Student: The target is a nuclear transport factor 2 family protein from Microbacteriaceae. Where on it does this 88-residue minibinder sit?

Target sequence: MSNVDIVRAHYDASARGDLPGMVADFAPDIVWTECAGFPTAGTYIGPDAVIDGVFGPTAAEWDGFGVAIDQLVVDGDTVVGVGRYTATHRGTGKALDARTVHVWTVRDGRIAAFEQVADSRIAALAATP

Starting binder: SLRNLILAYARGGLETPEDRREFLRELDERLERGDYDDSEEERELRREIREFLRRREEGGVTPEEEDEFLDELIEFIYERDRERRRRQ

Predicted structure:
Amino acid sequence: MSNVDIVRAHYDASARGDLPGMVADFAPDIVWTECAGFPTAGTYIGPDAVIDGVFGPTAAEWDGFGVAIDQLVVDGDTVVGVGRYTATHRGTGKALDARTVHVWTVRDGRIAAFEQVADSRIAALAATP
Amino acid sequence: SLRNLILAYARGGLETPEDRREFLRELDERLERGDYDDSEEERELRREIREFLRRREEGGVTPEEEDEFLDELIEFIYERDRERRRRQ
């Protein structure tokens, strides 16, 4: 599989809620970074840390959390996804609709790193009563 | 933690019998390796999951009972989350 195909497979699995598929191509030492200002902000090492620090907490906070990627750009080991987050905040009932950019690093057929850039002010406003 | 694994799967990873088998296998693996903390919530989750897996291994669980158990786990977590939000 090409680097973009590996990233696309992750997004396809995410769209159908397939957790094993979402982490299938993660390197065992993947470095996953959530941007400052997001509820999940931080850096997580390894698939279990990403599940525990990102995927689980995101499901807890947001109803129907979805990622829609409208553009993928590839340069060597780097794949950049440009898209949007959509969700409803479970505590406030307010909608999230925020632009996001994902920077993936793929090495040796495995996802080695991920960095999220997102409009964290939009997320913070949705989480505030 | 057990809570975060359960929530990650709840998004749509429990729709088929195969999905549910994979989820139960992952729960069992986390219990075996001690991948949980000592919070009251995690202790309750551990007790319930261990009892259910024991009954299932003995053949005493129907598919309907599996579905009910998974729903109860998810509801337990969300109810605790609602309680925490009310206290803030």

Tutor: It covers a patch of helices and loops, with nonpolar target residues L19, P20 and F55 beside acidic D48 and D52. The binder's first helix lies across this patch using N4, L7 and A8. In its second helix, R30 and R33 form salt bridges to the acids, and in its fourth, Y78 meets target R90. All structures and outcomes here are computed rather than measured, so real binding may differ.

The best design so far is the baseline, and each mutant is built on it and compared with it. Residues belong to the binder unless I assign them to the target.

Student: What does E22F/E57K do?

Tutor: It is predicted to be harmless but no improvement, so the baseline stays. In helix 2, F22 rests against target P20, which the glutamate only grazed, while position 57 in helix 3 makes no lasting contact. The gain may be offset by N4 losing target G56 and A8 losing target L19.

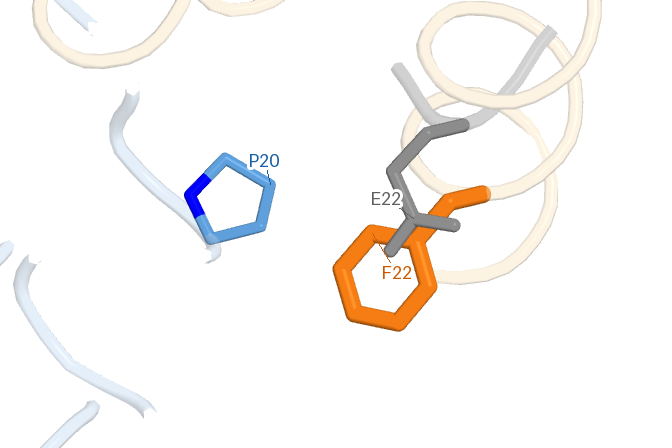
E22F beside target P20, with the old side chain in gray, the new one in orange and the target in blue. Each close-up shows one of several predicted models, with close polar atoms joined by dashes; the text counts only contacts that most of the models share.

Student: And D19S/E22F?

Tutor: This pair is predicted to be helpful and becomes the baseline. F22 again meets target P20, and an aromatic face suits a proline ring. Position 19, also in helix 2, has no stable contact before or after. Neither change appears alone, so they share the credit.

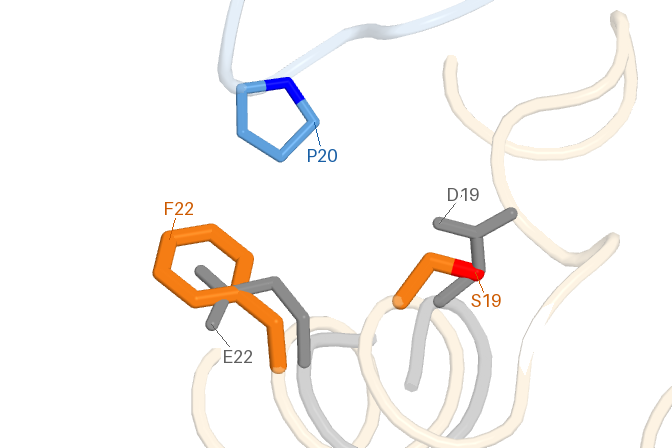
D19S/E22F, with target P20.

Student: What about E41V/D81E?

Tutor: That mutant is predicted to be harmful. Position 41 in helix 3 does not engage the target. In helix 4, D81E gives up a faint contact with target A60, and R85 leaves target G91, so that end of the helix may sit less well.

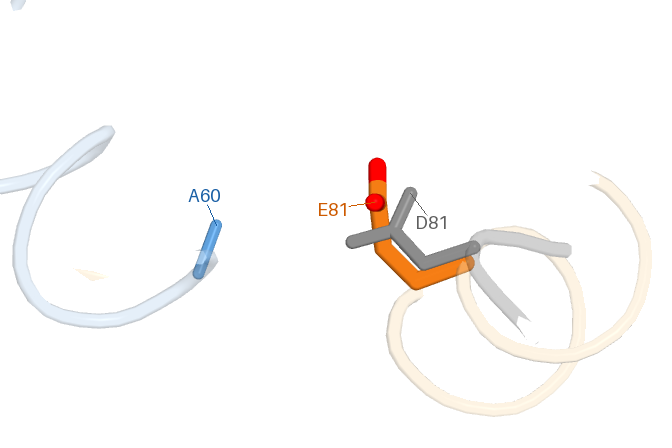
D81E near target A60.

Student: How does R3A/S39T/E42D fare?

Tutor: It is predicted to be very harmful, and the binder can no longer be placed reliably. R3 in helix 1 only brushed target A60, while loop residue S39 and helix 3 residue E42 had no lasting contacts, which leaves the size of the loss unexplained.

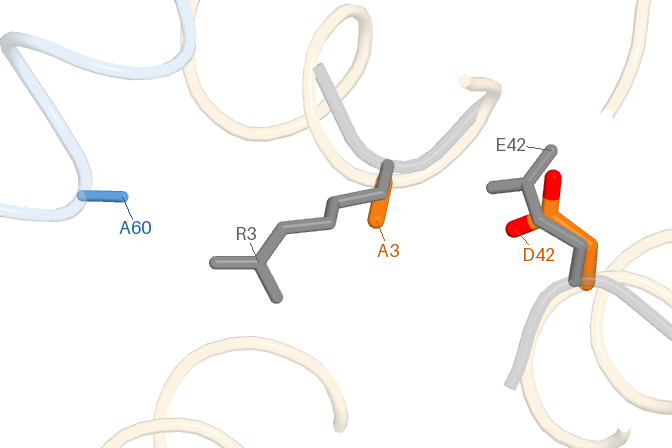
R3A and E42D, with target A60.

Student: What happens with E68R/D71E?

Tutor: These changes are predicted to be helpful, and both are carried forward. Neither helix 4 position holds the target before or after, but Y78, farther along, gains a hydrogen bond to the backbone of target A59. The benefit may be indirect, through how the helix settles.

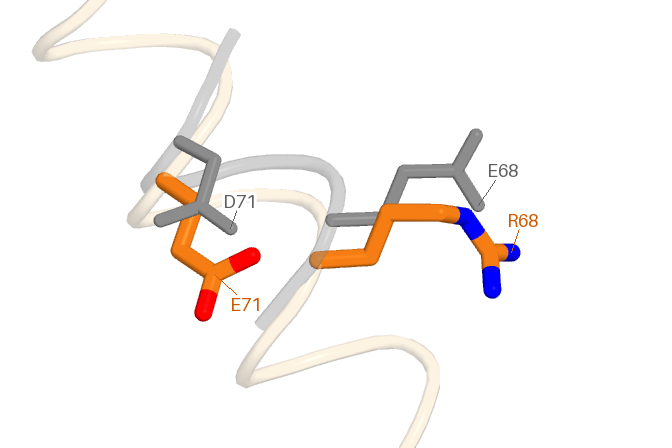
E68R/D71E, with no target residue close enough to draw.

Student: And S1A/L5A?

Tutor: The pair is predicted to be strongly harmful. Position 1 keeps its backbone hydrogen bond to target D52, and position 5 still skims target I51 and D52. However, N4 and L7 lose target G56, and A8 loses target L19, suggesting that the smaller side chains let helix 1 shift.

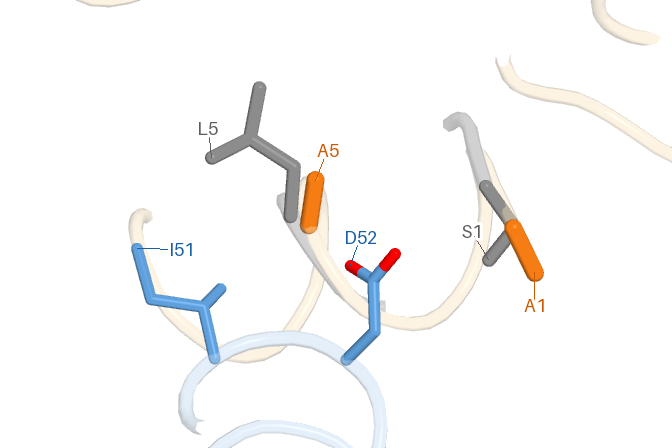
S1A/L5A beside target I51 and D52.

Student: What comes of F23V/D81E/R85W?

Tutor: Together they are predicted to be helpful, and all three enter the baseline. Where R85 lay against target R90, the broad tryptophan ring spans target E61, H89, R90 and G91. E81 settles onto target A60, and V23 in helix 2 just reaches target L19. Elsewhere L5, L14 and S19 gain target I51, D18 and P20 respectively, while Y9 loses target L19 and P20, and R11 loses a hydrogen bond to the backbone of target S14. The tryptophan is a plausible contributor, but this mutant does not isolate it.

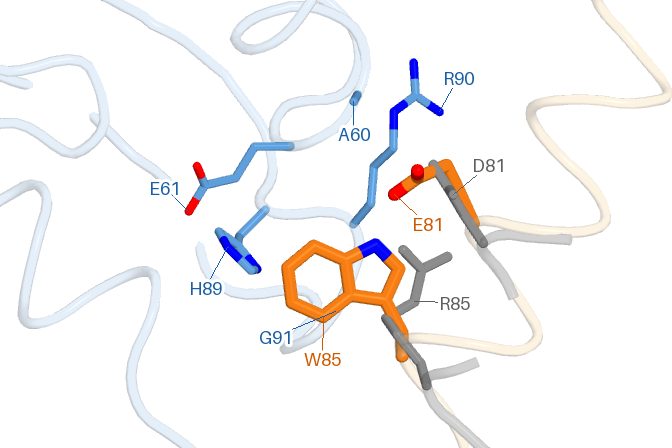
R85W and D81E, with target A60, E61, H89, R90 and G91.

Student: How about G13E/F22L?

Tutor: That is predicted to be very harmful, leaving no dependable arrangement of the complex. In the baseline, F22 covers target L19, P20 and V23, and G13 lightly meets target G17. Leucine may fill the nonpolar patch less well, or the loop may need glycine's small size and flexibility.

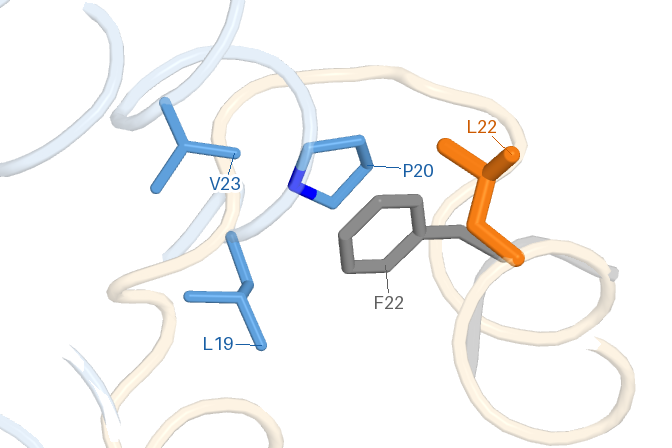
F22L laid onto the baseline's pose, with target L19, P20 and V23.

Student: What does L14E/R30K do?

Tutor: It is predicted to be harmful. Loop residue 14 trades packing against target G17 and D18 for a salt bridge to target R16. K30 keeps the bridge to target D52 but drops D48, perhaps because lysine lacks arginine's broad charged head. Although R11 gains target M22, L5 loses target I51 and Y78 loses its bond to target A59.

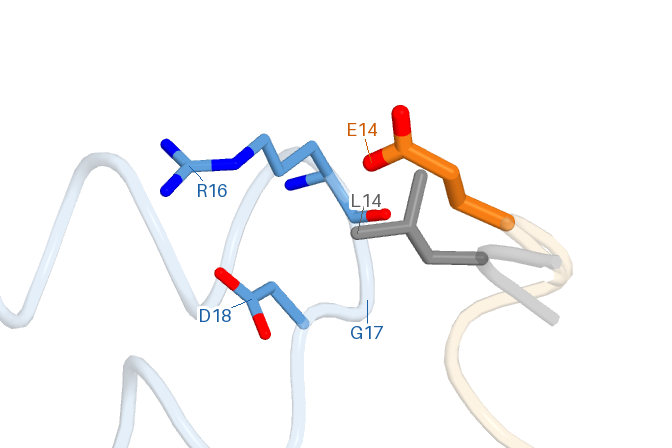
L14E beside target R16, G17 and D18.

Student: And Y78F/E81R?

Tutor: This one is predicted to be severely harmful. F78 still leans on target R90, but without the hydroxyl it forms no hydrogen bond to that residue or to target A59. R81 stays against target A60, while W85 loses target E61 and H89. Both the missing hydroxyl and the reversed charge could contribute.

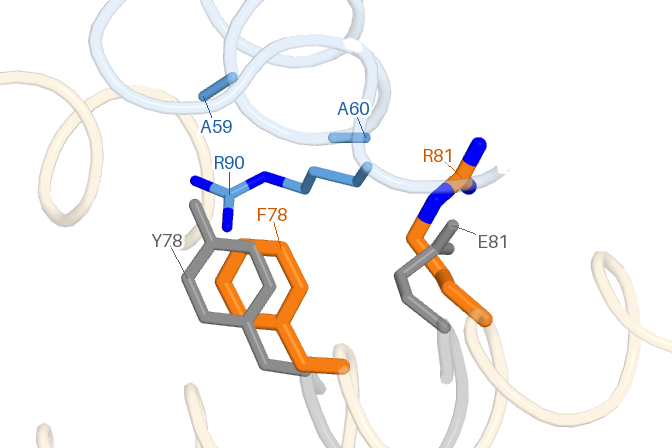
Y78F/E81R, with target A59, A60 and R90.

Student: What is the result of A8L/L14F?

Tutor: It is predicted to be very harmful. L8 adds target I51, F14 adds target L19 and M22, and S19 gains hydrogen bonds to the target backbone. Yet L5 loses target I51, S19 leaves target P20, and Y78 loses its bond to target A59. The added bulk may make its new contacts by disturbing the wider fit.

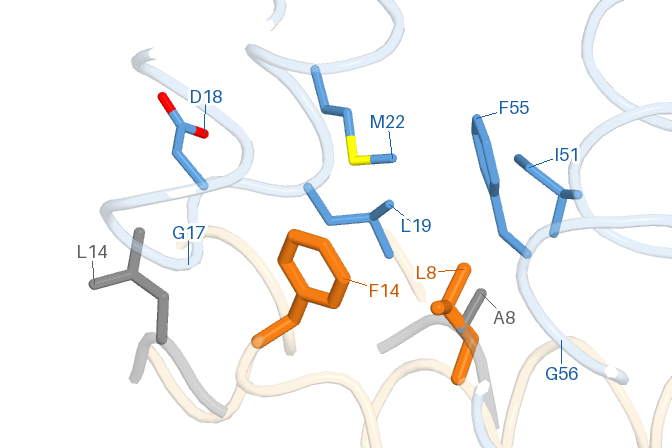
A8L/L14F among target G17, D18, L19, M22, I51 and F55.

Student: What about A8V/Y78Q?

Tutor: These changes are predicted to be strongly harmful. V8 touches target L19 and F55 as alanine did, but Q78 loses all the tyrosine's contacts, probably lacking its reach and flat ring. N4, L7 and F22 also slip from target P57, G56 and V23 respectively.

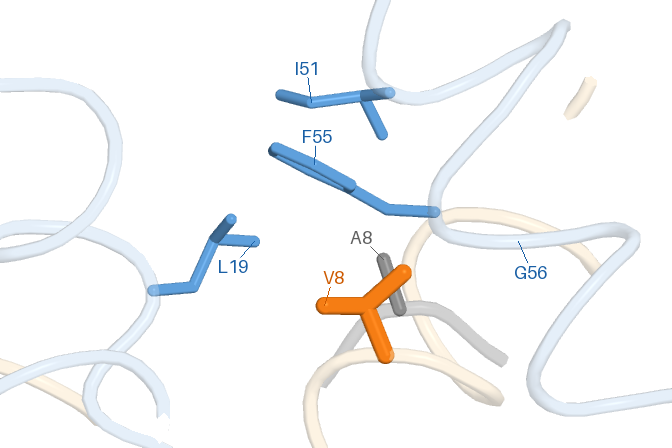
A8V, with target L19, I51, F55 and G56.

Student: And R11V/R33S?

Tutor: The mutant is predicted to be very harmful, and its position on the target becomes uncertain. R11 in helix 1 lay against target A59, and R33 paired with target D48. Removing long, positive side chains near an acidic surface could cost both packing and attraction.

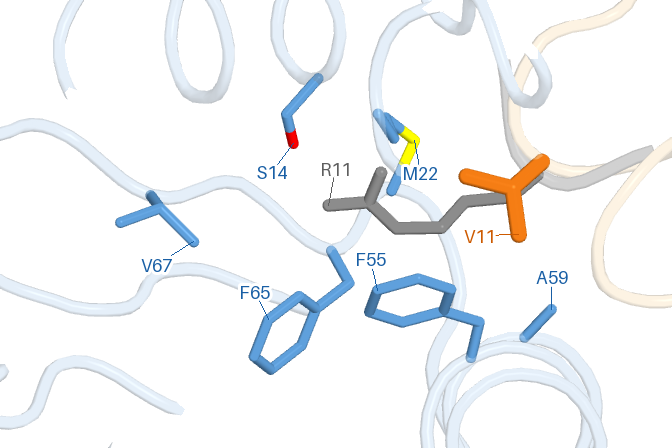
R11V, with target S14, M22, F55, A59, F65 and V67.

Student: How does A8V/R11I compare?

Tutor: It too is predicted to be highly harmful. Position 8 keeps target L19 and F55, and position 11 keeps target A59, so the contacts do not explain it. Both new residues branch close to the backbone, which may suit this helix poorly.

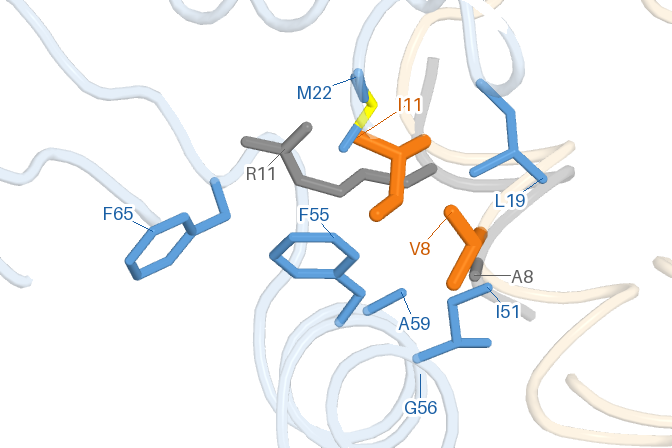
A8V/R11I near target L19, F55 and A59.

Student: What happens with L5I/F22I?

Tutor: This pair is predicted to be very harmful. I5 only grazes target I51, and I22 retains just a faint touch on target P20 from the patch phenylalanine covered. N4, Y9 and R11 gain contacts, but L7, A8 and L14 lose some. Side-chain shape seems to matter as well as nonpolar character.

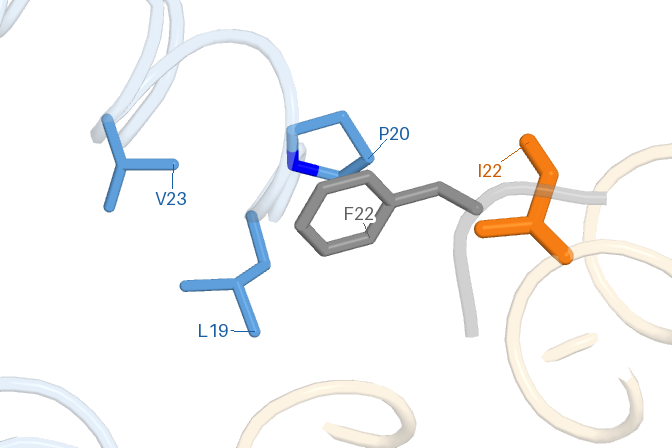
F22I beside target L19, P20 and V23.

Student: And L14Q/E18W?

Tutor: That is predicted to be harmful. W18 in helix 2 lies against target D18 and P20, where glutamate hardly reached the proline. But Q14 loses target D18 and only skims target G17, and L5 leaves target I51. The new ring apparently cannot make up for the lost leucine packing.

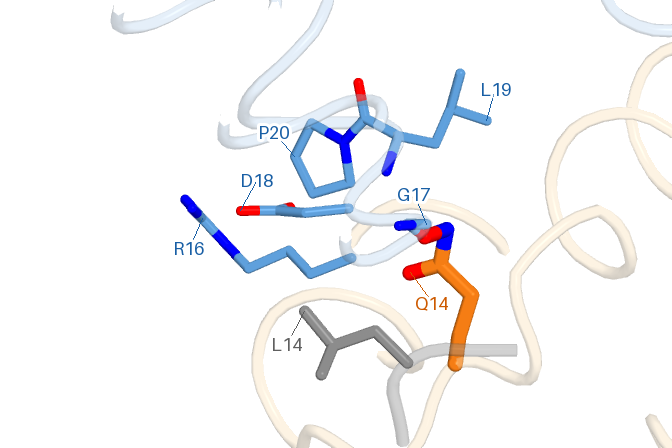
L14Q, with target R16, G17, D18, L19 and P20.

Student: What does S19R/Y78F do?

Tutor: The combination is predicted to be harmful. R19 keeps target P20 and adds a hydrogen bond to the backbone of target G17. Meanwhile F78 forfeits the tyrosine's hydrogen bonds, L5 loses target I51 and L14 loses target D18. This again points to the hydroxyl without isolating it.

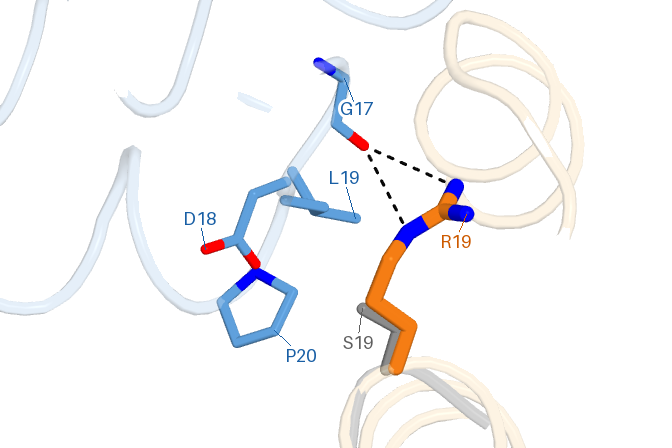
S19R near target G17, D18, L19 and P20.

Student: How about R3A/E57K/I74V?

Tutor: It is predicted to be strongly harmful. None of these positions holds the target before or after, so the cause is unclear. Helix 1 does appear to shift: L5, L7 and A8 lose target I51, G56 and L19 respectively, while Y9 and R11 regain earlier contacts.

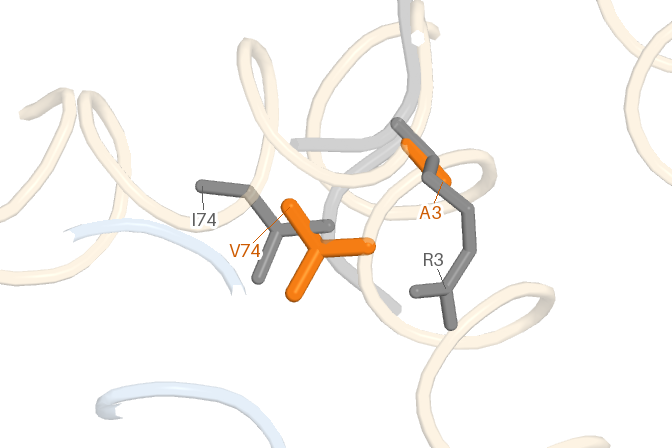
R3A and I74V, with no target residue near enough to show.

Student: And I49A/E57K/W85R?

Tutor: This mutant is predicted to be harmful. R85 keeps target R90 and G91 and bonds to the backbone of target A60, but gives up target E61 and H89. L5 also loses target I51. Positions 49 and 57 make no stable target contact, though trimming I49 could loosen the binder's own fold.

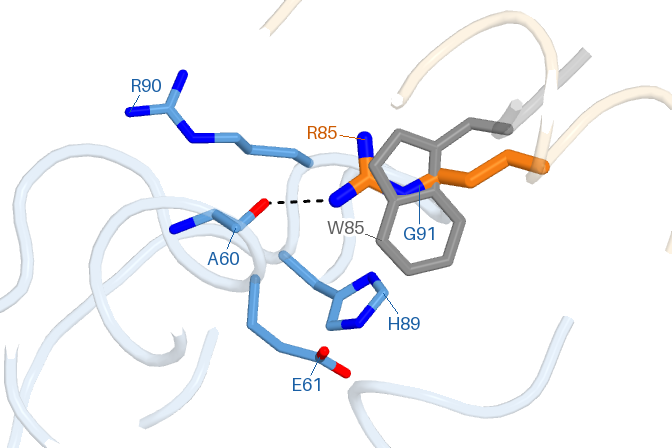
W85R, with target A60, E61, H89, R90 and G91.

Student: Which design is best overall?

Tutor: The one carrying D19S/E22F, E68R/D71E and F23V/D81E/R85W. It is predicted to be far better than the start, with a confidently modelled interface.

Final binder: SLRNLILAYARGGLETPESRRFVLRELDERLERGDYDDSEEERELRREIREFLRRREEGGVTPEEEDRFLEELIEFIYERERERWRRQ

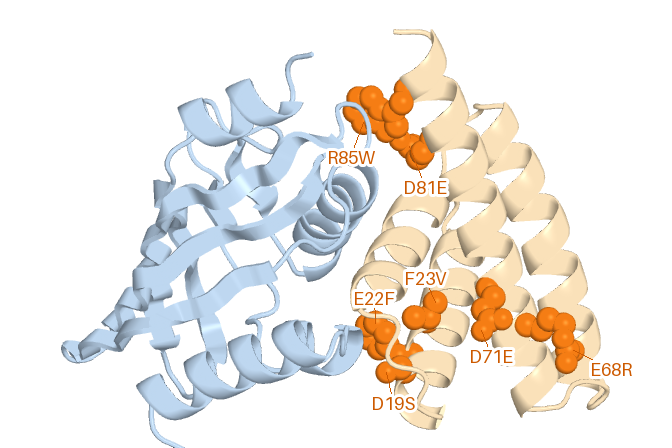
The whole final complex, with the target pale blue, the binder pale orange and side chains that differ from the start as orange spheres.

Student: So what does this target want from a binder?

Tutor: Since the changes come in groups, preferences at single positions are inferences. The predictions favor a closely seated first helix, with N4 bonding to the backbone of target D52, leucines at 5 and 7 against target I51 and G56, a small alanine at 8 against target L19 and F55, and arginine at 11 along target A59. Nearby they favor glycine at 13, leucine at 14 over target G17 and D18, and an aromatic ring at 22 on target L19, P20 and V23.

Arginines at 30 and 33 suit the acidic patch of target D48 and D52. In helix 4, the favored residues are tyrosine at 78, hydrogen bonding to target A59 and R90, glutamate at 81 against target A60, and tryptophan at 85 across target E61, H89, R90 and G91.

The predictions disfavor extra bulk at 8, smaller aliphatic residues at 22, polar replacements at 14, and losing the hydroxyl at 78 or the interface arginines. They also argue against adding contacts at the expense of the existing fit, or assuming that a residue off the interface is free to change.